# Design review: a minibinder for a DsbD N-terminal domain protein

The target was the thiol:disulfide interchange protein DsbD N-terminal domain-containing protein from Acidobacteriota.

Target sequence: MMKTFLAAGVLAATAAGADWSAPVEVRHDDQRCVTYRARAAGGYLSVEAVHDEGWHTYAFDNRVRALEKLAGRQSTGIDRPTELKVSGVELDGPWHQSAPKDASKPELLWFTWVFSGRAVFMAKLKGSAAGPVRISIRGQACTESTCKEINATLEVPAPDAGSGAPPAEWSGLIPVR

Starting binder sequence: MKTFGEFYQMVLDNDEQGIMRRFVKMLDDGVTIEKIFEDLEKAAEAENEDVREKARRILEKLA

In silico complex, binder last:
């Protein structure tokens, strides 16, 4: 019967090169901690991190921020920052991140900046890729009592050659230090 | 974590970073920093070597 899926072709055009990757869940035992997905569109590479209730990940520059606050004092601990490594395409400049929340307890010499809920990370692309973009994600996800090491990989279809206006969320992001 | 016995068991059961995360939660739950230091100082005199050494290292960092 009928199902000419030509209408799907129109929907694909509206999502041209903008599809999100398959989500990757970081889990600690049976509990989901954070889910990542990525897409490449309009000259930007975007990563979304969605945290389950009570779970946090840490600013890309968490170590830099914490060391500045410590000002040479001995650390009681520094949470492992989020790290994204990209292959298959070059970036033009630094990652930009959602503004992390200051979750420091100075009375414990504990200085930390967190992501919770939905966080977004973006980088400008330098030129085209010949094949799929791969993003390696390292860091840690923690609750108040436990942590899970992050070691995840996202595979994103190669970005199109086009360049466009920045995605709407770009202007709200801050450059990683 | 209202009693010293509970505090002692927490120190026994966790590494330093886990202990520090529990302190963050204790502050959020309304335990004072002064109470945390009182219990740390008691733990630093514990007979159990692991509890004693963890508590002493944390106190040295916070001093």
């Amino acid at each position: 019967m009928m199902k000419t899926f030509l209408a799907a072709g129109v929907l694909a055009a509206t999502a041209a090169g903008a599809d999100w990757s398959a989500p990757v869940e970081v889990r600690h035992d049976d509990q989901r901690c954070v889910t990542y997905r990525a897409r490449a569109a309009g000259g930007y590479l975007s990563v979304e991190a969605v945290h389950d209730e009570g779970w946090h990940t840490y600013a890309f520059d968490n170590r830099v921020r914490a060391l500045e606050k410590l000002a040479g004092r001995q650390s009681t601990g520094i949470d492992r920052p989020t790290e994204l490594k990209v292959s298959g395409v070059e970036l033009d400049g630094p990652w930009h991140q959602s503004a992390p929340k200051d979750a420091s307890k100075p009375e414990l010499l504990w200085f930390t900046w967190v992501f919770s809920g939905r966080a977004v990370f973006m980088a400008k692309l330098k030129g085209s890729a010949a094949g799929p973009v791969r993003i390696s994600i390292r860091g840690q996800a923690c609750t108040e009592s436990t942590c899970k090491e992050i070691n995840a990989t996202l595979e994103v279809p190669a970005p199109d050659a086009g360049s466009g206006a920045p995605p709407a969320e770009w202007s709200g992001l801050i450059p990683v230090r | 974590m209202k009693t010293f016995g509970e505090f002692y068991q927490m120190v026994l059961d966790n590494d330093e970073q886990g202990i520090m995360r529990r302190f963050v939660k204790m502050l959020d739950d309304g335990v004072t920093i002064e109470k945390i230091f009182e219990d740390l100082e008691k733990a630093a005199e514990a007979e159990n070597e692991d509890v004693r050494e963890k508590a002493r290292r944390i106190l040295e960092k916070l001093a």

All structures and binding effects described here were computed, and none was measured.

## Helix 2 and the target's loops

Trial 1 made the change Asp28→Gln in the binder's helix 2, and the predicted consequence was greatly weakened binding. Asp28 had formed a salt bridge with target Lys105 while lying near the like charge of target Glu144. With glutamine, the binder could not be placed reliably. A neutral amide removes both the attraction and the repulsion, so the salt bridge appeared to be worth more than the repulsion cost.

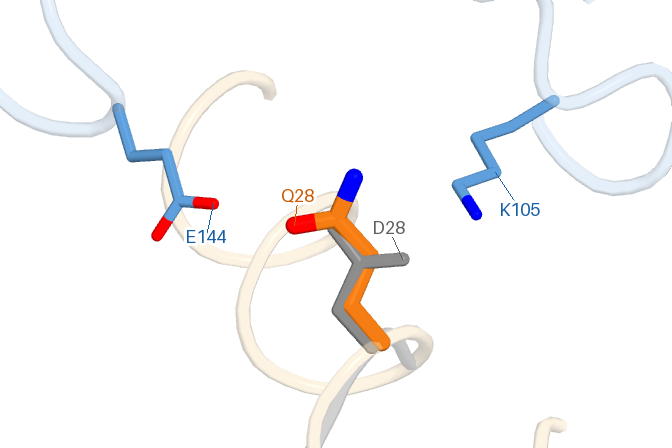
Asp28→Gln overlaid on the parent pose near target Lys105 and Glu144, with the old side chain gray, the new one orange and target residues blue. Throughout, dashed lines are the polar contacts of just the one model drawn; the discussion ignores those that don't recur across predictions.

Introduced into helix 2 in trial 2, Met20→Tyr gave a predicted affinity that was severely compromised. Met20 had nestled against target Thr76, Leu108 and Trp110, whereas the variant had no convincing binding mode. A flexible methionine can bend to fit among such neighbors, and a broad, rigid ring probably could not.

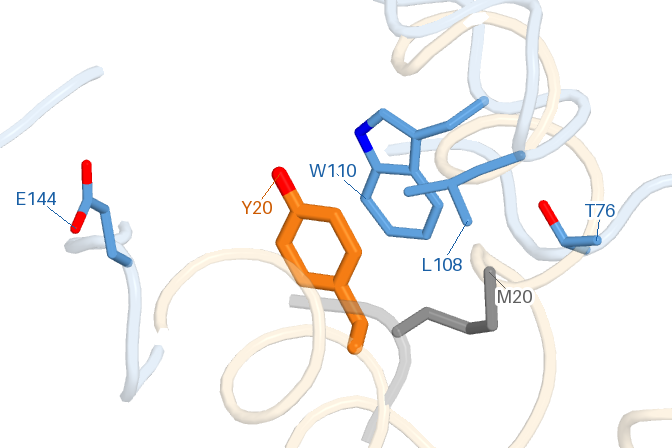
Met20→Tyr overlaid on the parent pose, with target Thr76, Leu108, Trp110 and Glu144.

Within the same helix, the Arg22→Phe change of trial 3 sharply decreased the binder's computed affinity. Arg22 had rested against target Ser145, and the variant's placement was uncertain. This polar stretch of loop may suit a flexible hydrogen-bond donor better than a nonpolar ring.

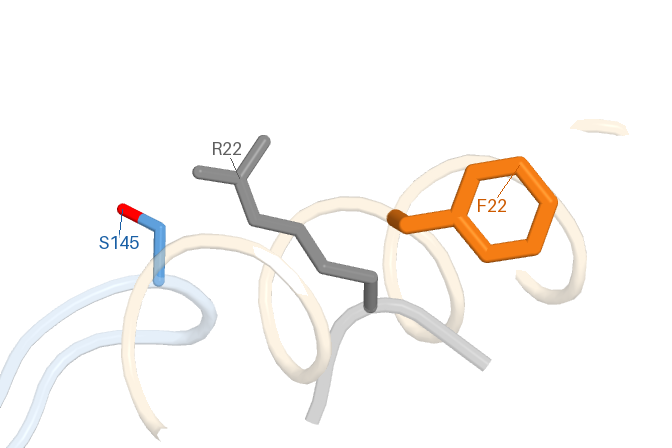
Arg22→Phe superimposed on the parent pose beside target Ser145.

In trial 4, the predicted consequence of Phe23→Leu in helix 2 was strengthened binding, and the variant became the parent sequence. Both side chains touched target Leu108, so the gain involved no new partner. The smaller, branched leucine may have fitted that hydrophobic neighbor more comfortably.

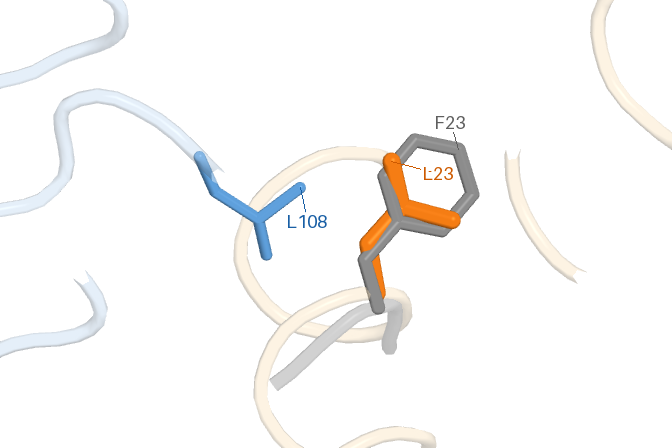
Phe23→Leu beside target Leu108.

Introduced at the next position in trial 5, Val24→Ile left the expected affinity about the same, and the parent sequence kept valine. Either residue lay against target Lys105 and Trp110. The site seemed to have room for an extra carbon on a branched hydrophobic side chain, but little use for it.

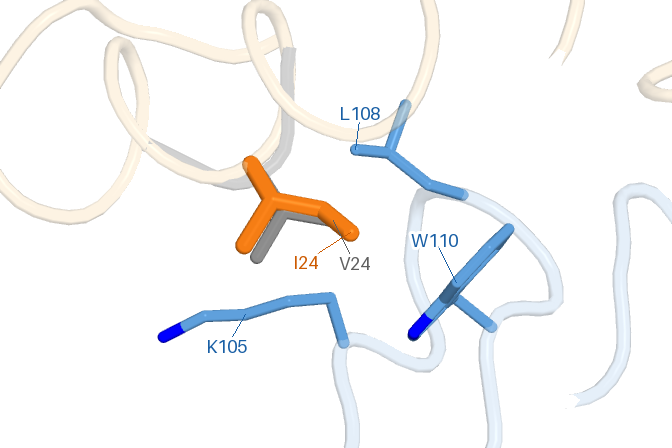
Val24→Ile with target Lys105, Leu108 and Trp110.

## The Leu108 contact and the supporting helices

Within helix 3, the Asp39→Met change of trial 6 greatly decreased predicted affinity. Neither residue made a lasting contact with the target, but binder Ile33 lost its contact with target Leu108. Replacing a charge with a hydrophobic group may have shifted helix 3 and disturbed the interface indirectly.

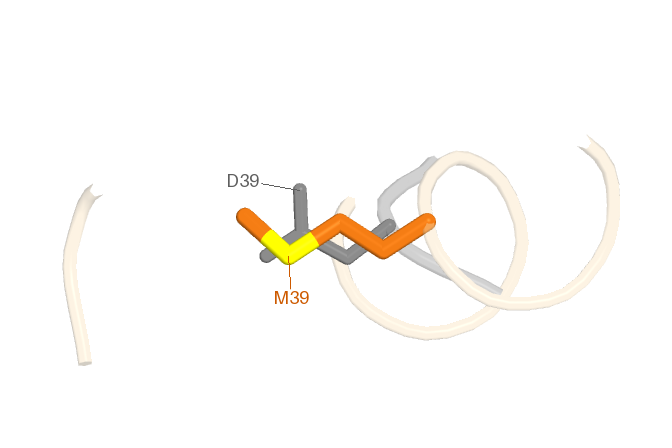
Asp39→Met, with no target residue near enough to draw.

Trial 7 tested Leu23→Ala in helix 2, and the computed consequence was much weaker binding. Leu23 had leaned on target Leu108, while the alanine variant found no dependable position on the target. A methyl group was probably too short to reach. Together with trial 4, this suggested a preferred size between alanine and phenylalanine.

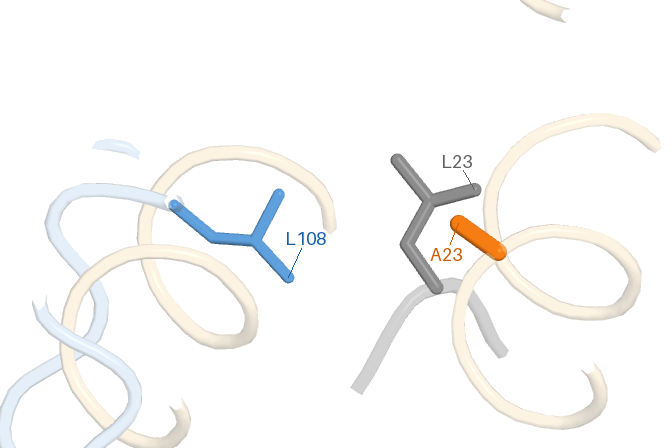
Leu23→Ala overlaid on the parent pose beside target Leu108.

Introduced into helix 1 in trial 8, Glu6→Asp gave an improved predicted affinity and joined Leu23 in the parent sequence. The change shortened the side chain and kept its charge. Neither form engaged the target consistently, so the contacts did not explain the gain.

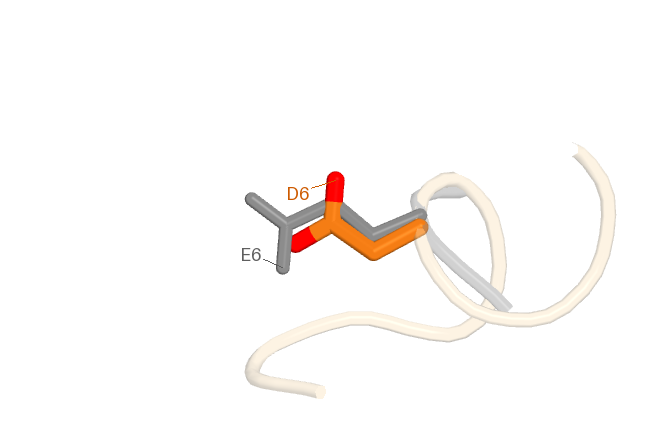
Glu6→Asp, with no target residue within drawing range.

## Helices 2 and 4 at the Thr76 and Leu108 loops

Within helix 4, the Leu62→Tyr change of trial 9 steeply decreased modelled affinity. Leu62 had sat against target Leu108 and Leu109, and no trustworthy complex emerged with tyrosine. This cluster of leucines probably had difficulty accepting a larger ring with a polar tip.

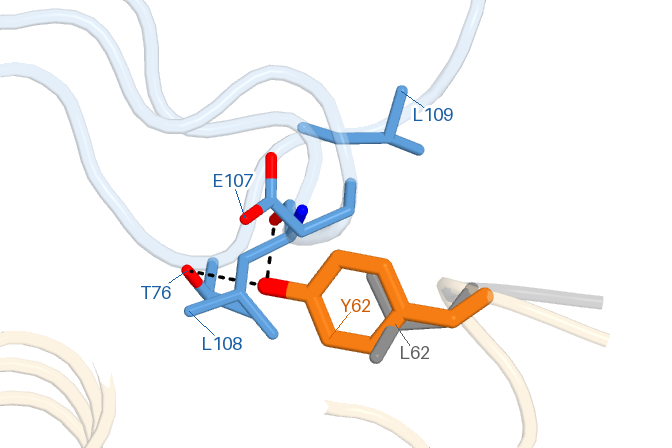
Leu62→Tyr with target Thr76, Glu107, Leu108 and Leu109.

In trial 10, the predicted consequence of Asp28→Glu in helix 2 was greatly weakened binding. Aspartate had paired with target Lys105, and the variant could not be positioned with confidence despite keeping the charge. Glutamate and glutamine are both a carbon longer than aspartate, so length may have mattered here and in trial 1. Negative charge alone was not enough.

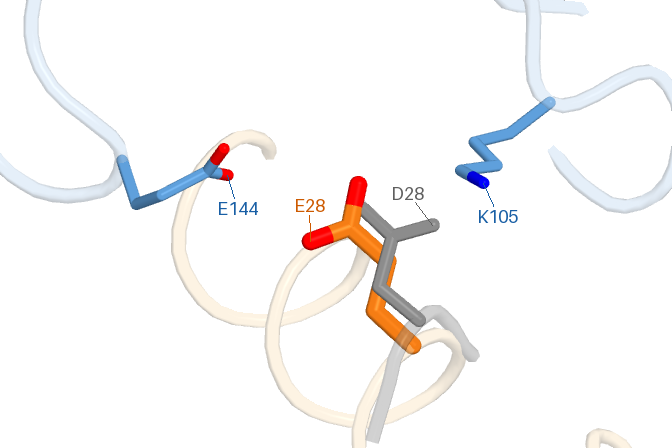
Asp28→Glu with target Lys105 and Glu144.

Introduced into helix 4 in trial 11, Lys61→Glu compromised the expected affinity. Lys61 had lain along target Gln74 and Thr76 and hydrogen-bonded to the backbone of Ser75. Glutamate kept only the Thr76 contact. Being shorter, and unable to donate a hydrogen bond when charged, it presumably held this loop less well.

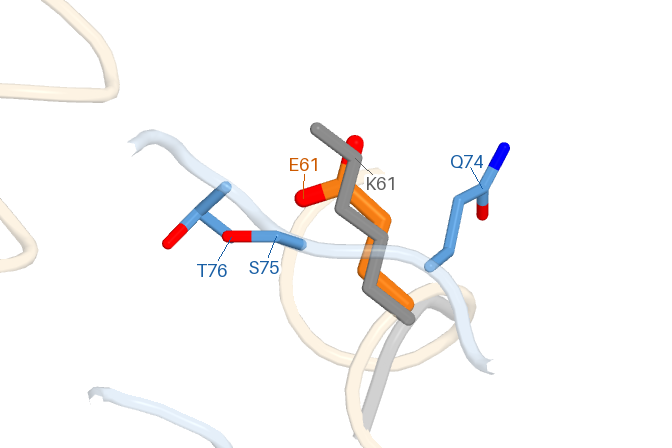
Lys61→Glu with target Gln74, Ser75 and Thr76.

Within helix 2, the Met20→Val change of trial 12 decreased predicted affinity. Valine still touched target Thr76 and Trp110 but no longer reached Leu108. Binder Arg21 gained a contact with target Trp110, as did binder Leu62 with target Thr76, but these apparently did not make up for the missing reach of methionine.

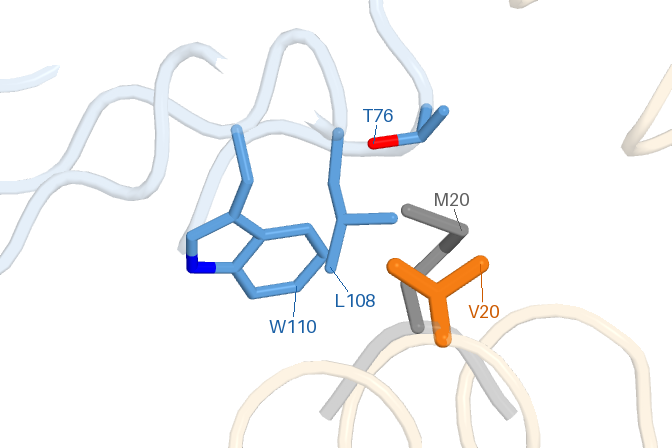
Met20→Val with target Thr76, Leu108 and Trp110.

Trial 13 placed Leu62→Thr in helix 4, and the modelled consequence was far weaker binding. Leucine had met target Leu108 and Leu109, whereas threonine met only Leu108. A small, partly polar side chain probably covered this hydrophobic patch poorly. Taken with the tyrosine result, that pointed to a preference for a medium-sized nonpolar residue.

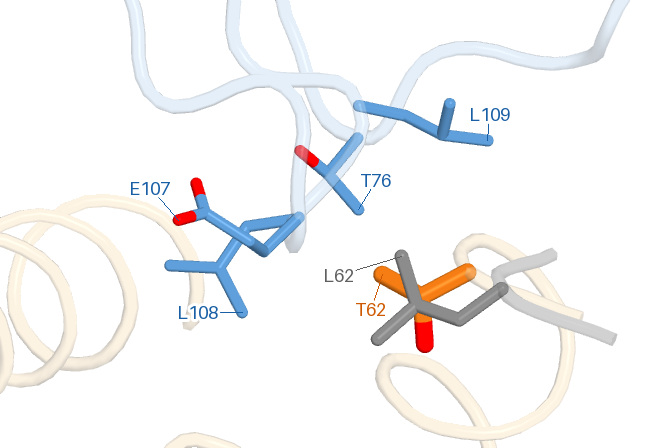
Leu62→Thr with target Thr76, Glu107, Leu108 and Leu109.

Introduced into helix 2 in trial 14, Met20→Glu gave a computed affinity that was badly compromised. Methionine had spanned target Thr76, Leu108 and Trp110, and the variant lacked a credible bound arrangement. Burying a carboxylate among largely nonpolar groups was probably costly. Across the changes tried, position 20 seemed to need length, flexibility and hydrophobicity together.

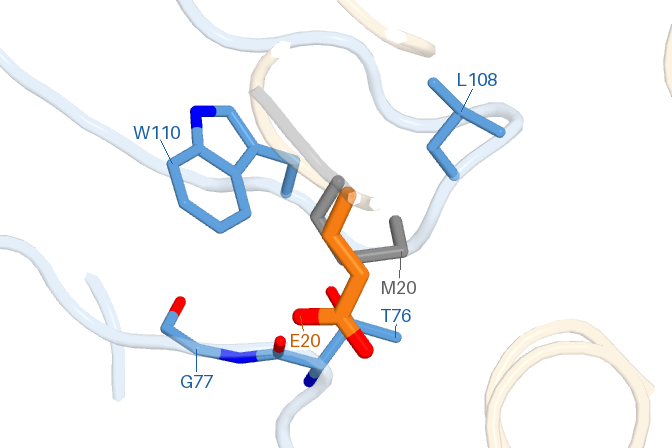
Met20→Glu superimposed on the parent pose, with target Thr76, Gly77, Leu108 and Trp110.

## The charged residues of helix 2 and the flank of helix 3

Within helix 2, the Arg21→Leu change of trial 15 greatly decreased predicted affinity. Arginine had formed a salt bridge with target Asp79, hydrogen-bonded to Tyr58 and rested against Glu144 and Cys147. Leucine instead touched target Ser145 and Thr146, while binder Leu62 picked up target Thr76. The loss probably reflected the polar bonds, which a short hydrocarbon side chain cannot supply.

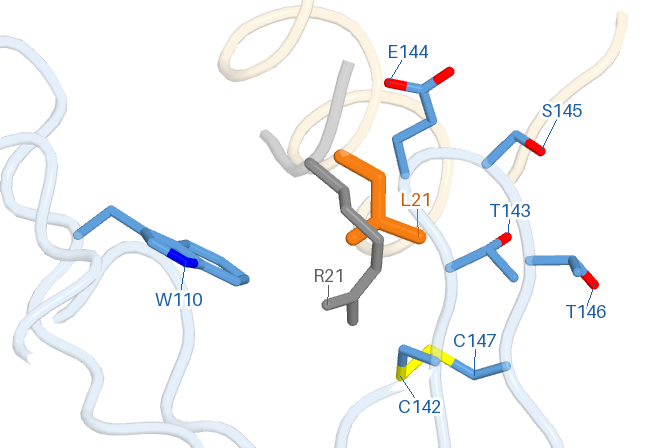
Arg21→Leu with target Trp110 and the stretch from Cys142 to Cys147.

In trial 16, the predicted consequence of Glu16→Ala in helix 2 was roughly preserved binding, and the parent sequence kept glutamate. Glu16 had only grazed target Thr76. Alanine had no persistent target contact, although binder Leu62 now reached Thr76. The glutamate side chain therefore seemed to contribute little.

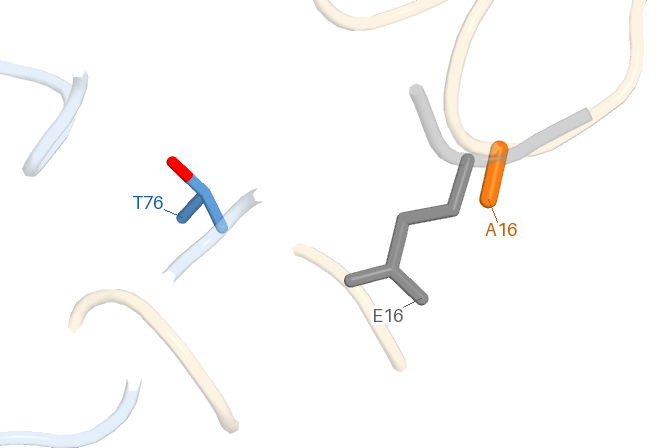
Glu16→Ala near target Thr76.

Introduced into helix 3 in trial 17, Ile33→Gln severely compromised modelled affinity. Isoleucine had pressed against target Glu107 and Leu108, but glutamine retained only Glu107, and binder Leu23 also parted from Leu108. A polar amide here may have loosened the hydrophobic group of residues around that target leucine.

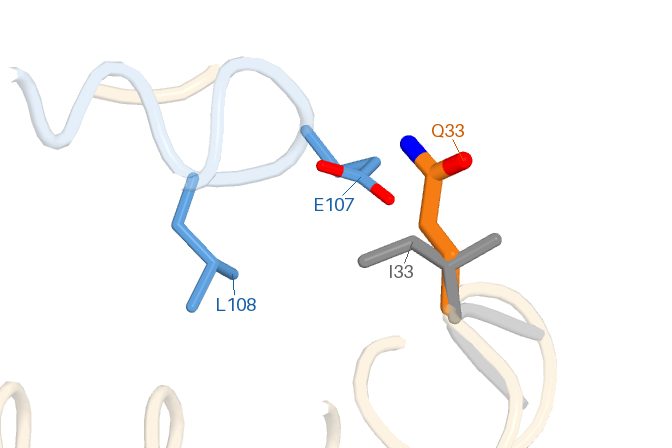
Ile33→Gln with target Glu107 and Leu108.

Within the same helix, the Phe37→Lys change of trial 18 increased predicted affinity and was carried into the parent sequence. Neither side chain stayed in contact with the target. Elsewhere, binder Leu27 gained a contact with target Glu107, and binder Leu62 lost its contact with target Leu109. The helices may have settled differently, but the contacts gave no clear cause. The result also suggested that losing Leu109 was not the whole explanation for trial 13.

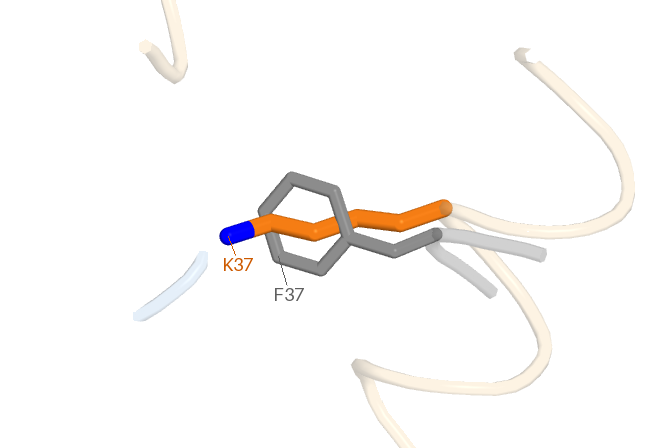
Phe37→Lys, with no target residue close enough to show.

Trial 19 made the change Lys25→Asp in helix 2, and the computed consequence was much weaker binding. Lysine had lain against target Glu144 and formed a salt bridge with it. Aspartate stayed against the same residue but brought a like charge, so the loss most likely came from turning attraction into repulsion.

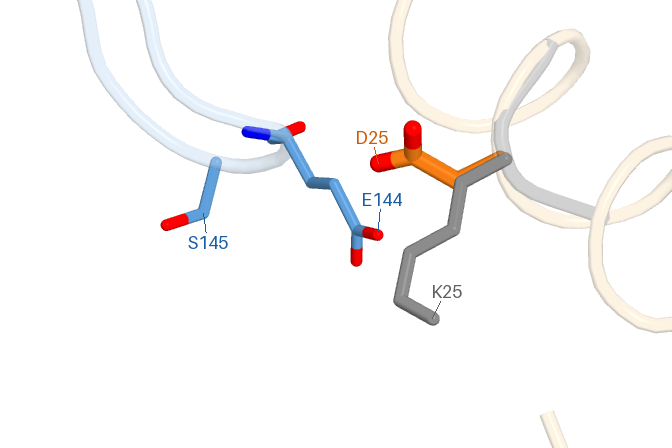
Lys25→Asp with target Glu144 and Ser145.

## The interface as a whole

The best design was that of trial 18, combining Glu6→Asp, Phe23→Leu and Phe37→Lys. It was predicted to bind far better than the starting design, and its interface was modelled with confidence.

Final binder sequence: MKTFGDFYQMVLDNDEQGIMRRLVKMLDDGVTIEKIKEDLEKAAEAENEDVREKARRILEKLA

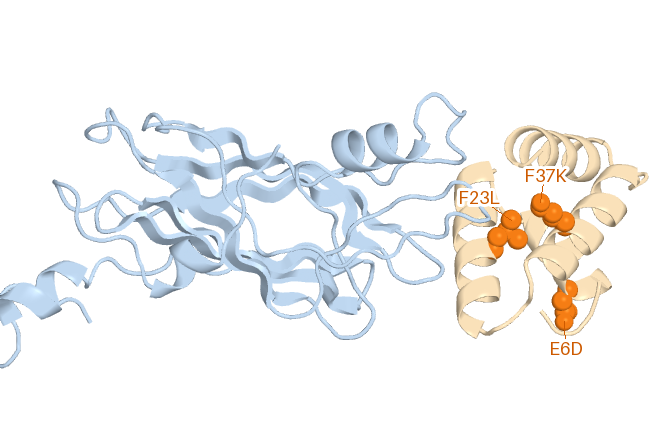
The final complex, with the target pale blue, the binder pale orange and the changed side chains Asp6, Leu23 and Lys37 as orange spheres.

The predictions favored a binder that surrounded target Leu108 with aliphatic side chains, here Met20, Leu23, Leu27, Ile33 and Leu62, while Gln17, Met20, Arg21 and Val24 covered target Trp110. Among the residues tried, a long, flexible methionine did best at position 20, leucine at 23 and 62, and isoleucine at 33. Position 24 accepted valine or isoleucine. Gln17 and Leu27 were never varied.

Around that center, the predictions favored complementary charges of suitable length: binder Arg21 with target Asp79, binder Lys25 with target Glu144, and the short binder Asp28 with target Lys105. Long, basic side chains were also preferred at binder position 22, where arginine hydrogen-bonded to the backbone of target Ser145 in the final design, and at 61, beside target Gln74 and Thr76. Away from the contact surface, binder Asp6, Lys37 and Asp39 were favored for reasons that remained unclear.

The predictions argued against aromatic rings at binder positions 20, 22, 23 and 62, smaller or more polar replacements for the aliphatic residues around target Leu108, a leucine in place of Arg21, a longer side chain at 28, and acidic residues at 25 or 61.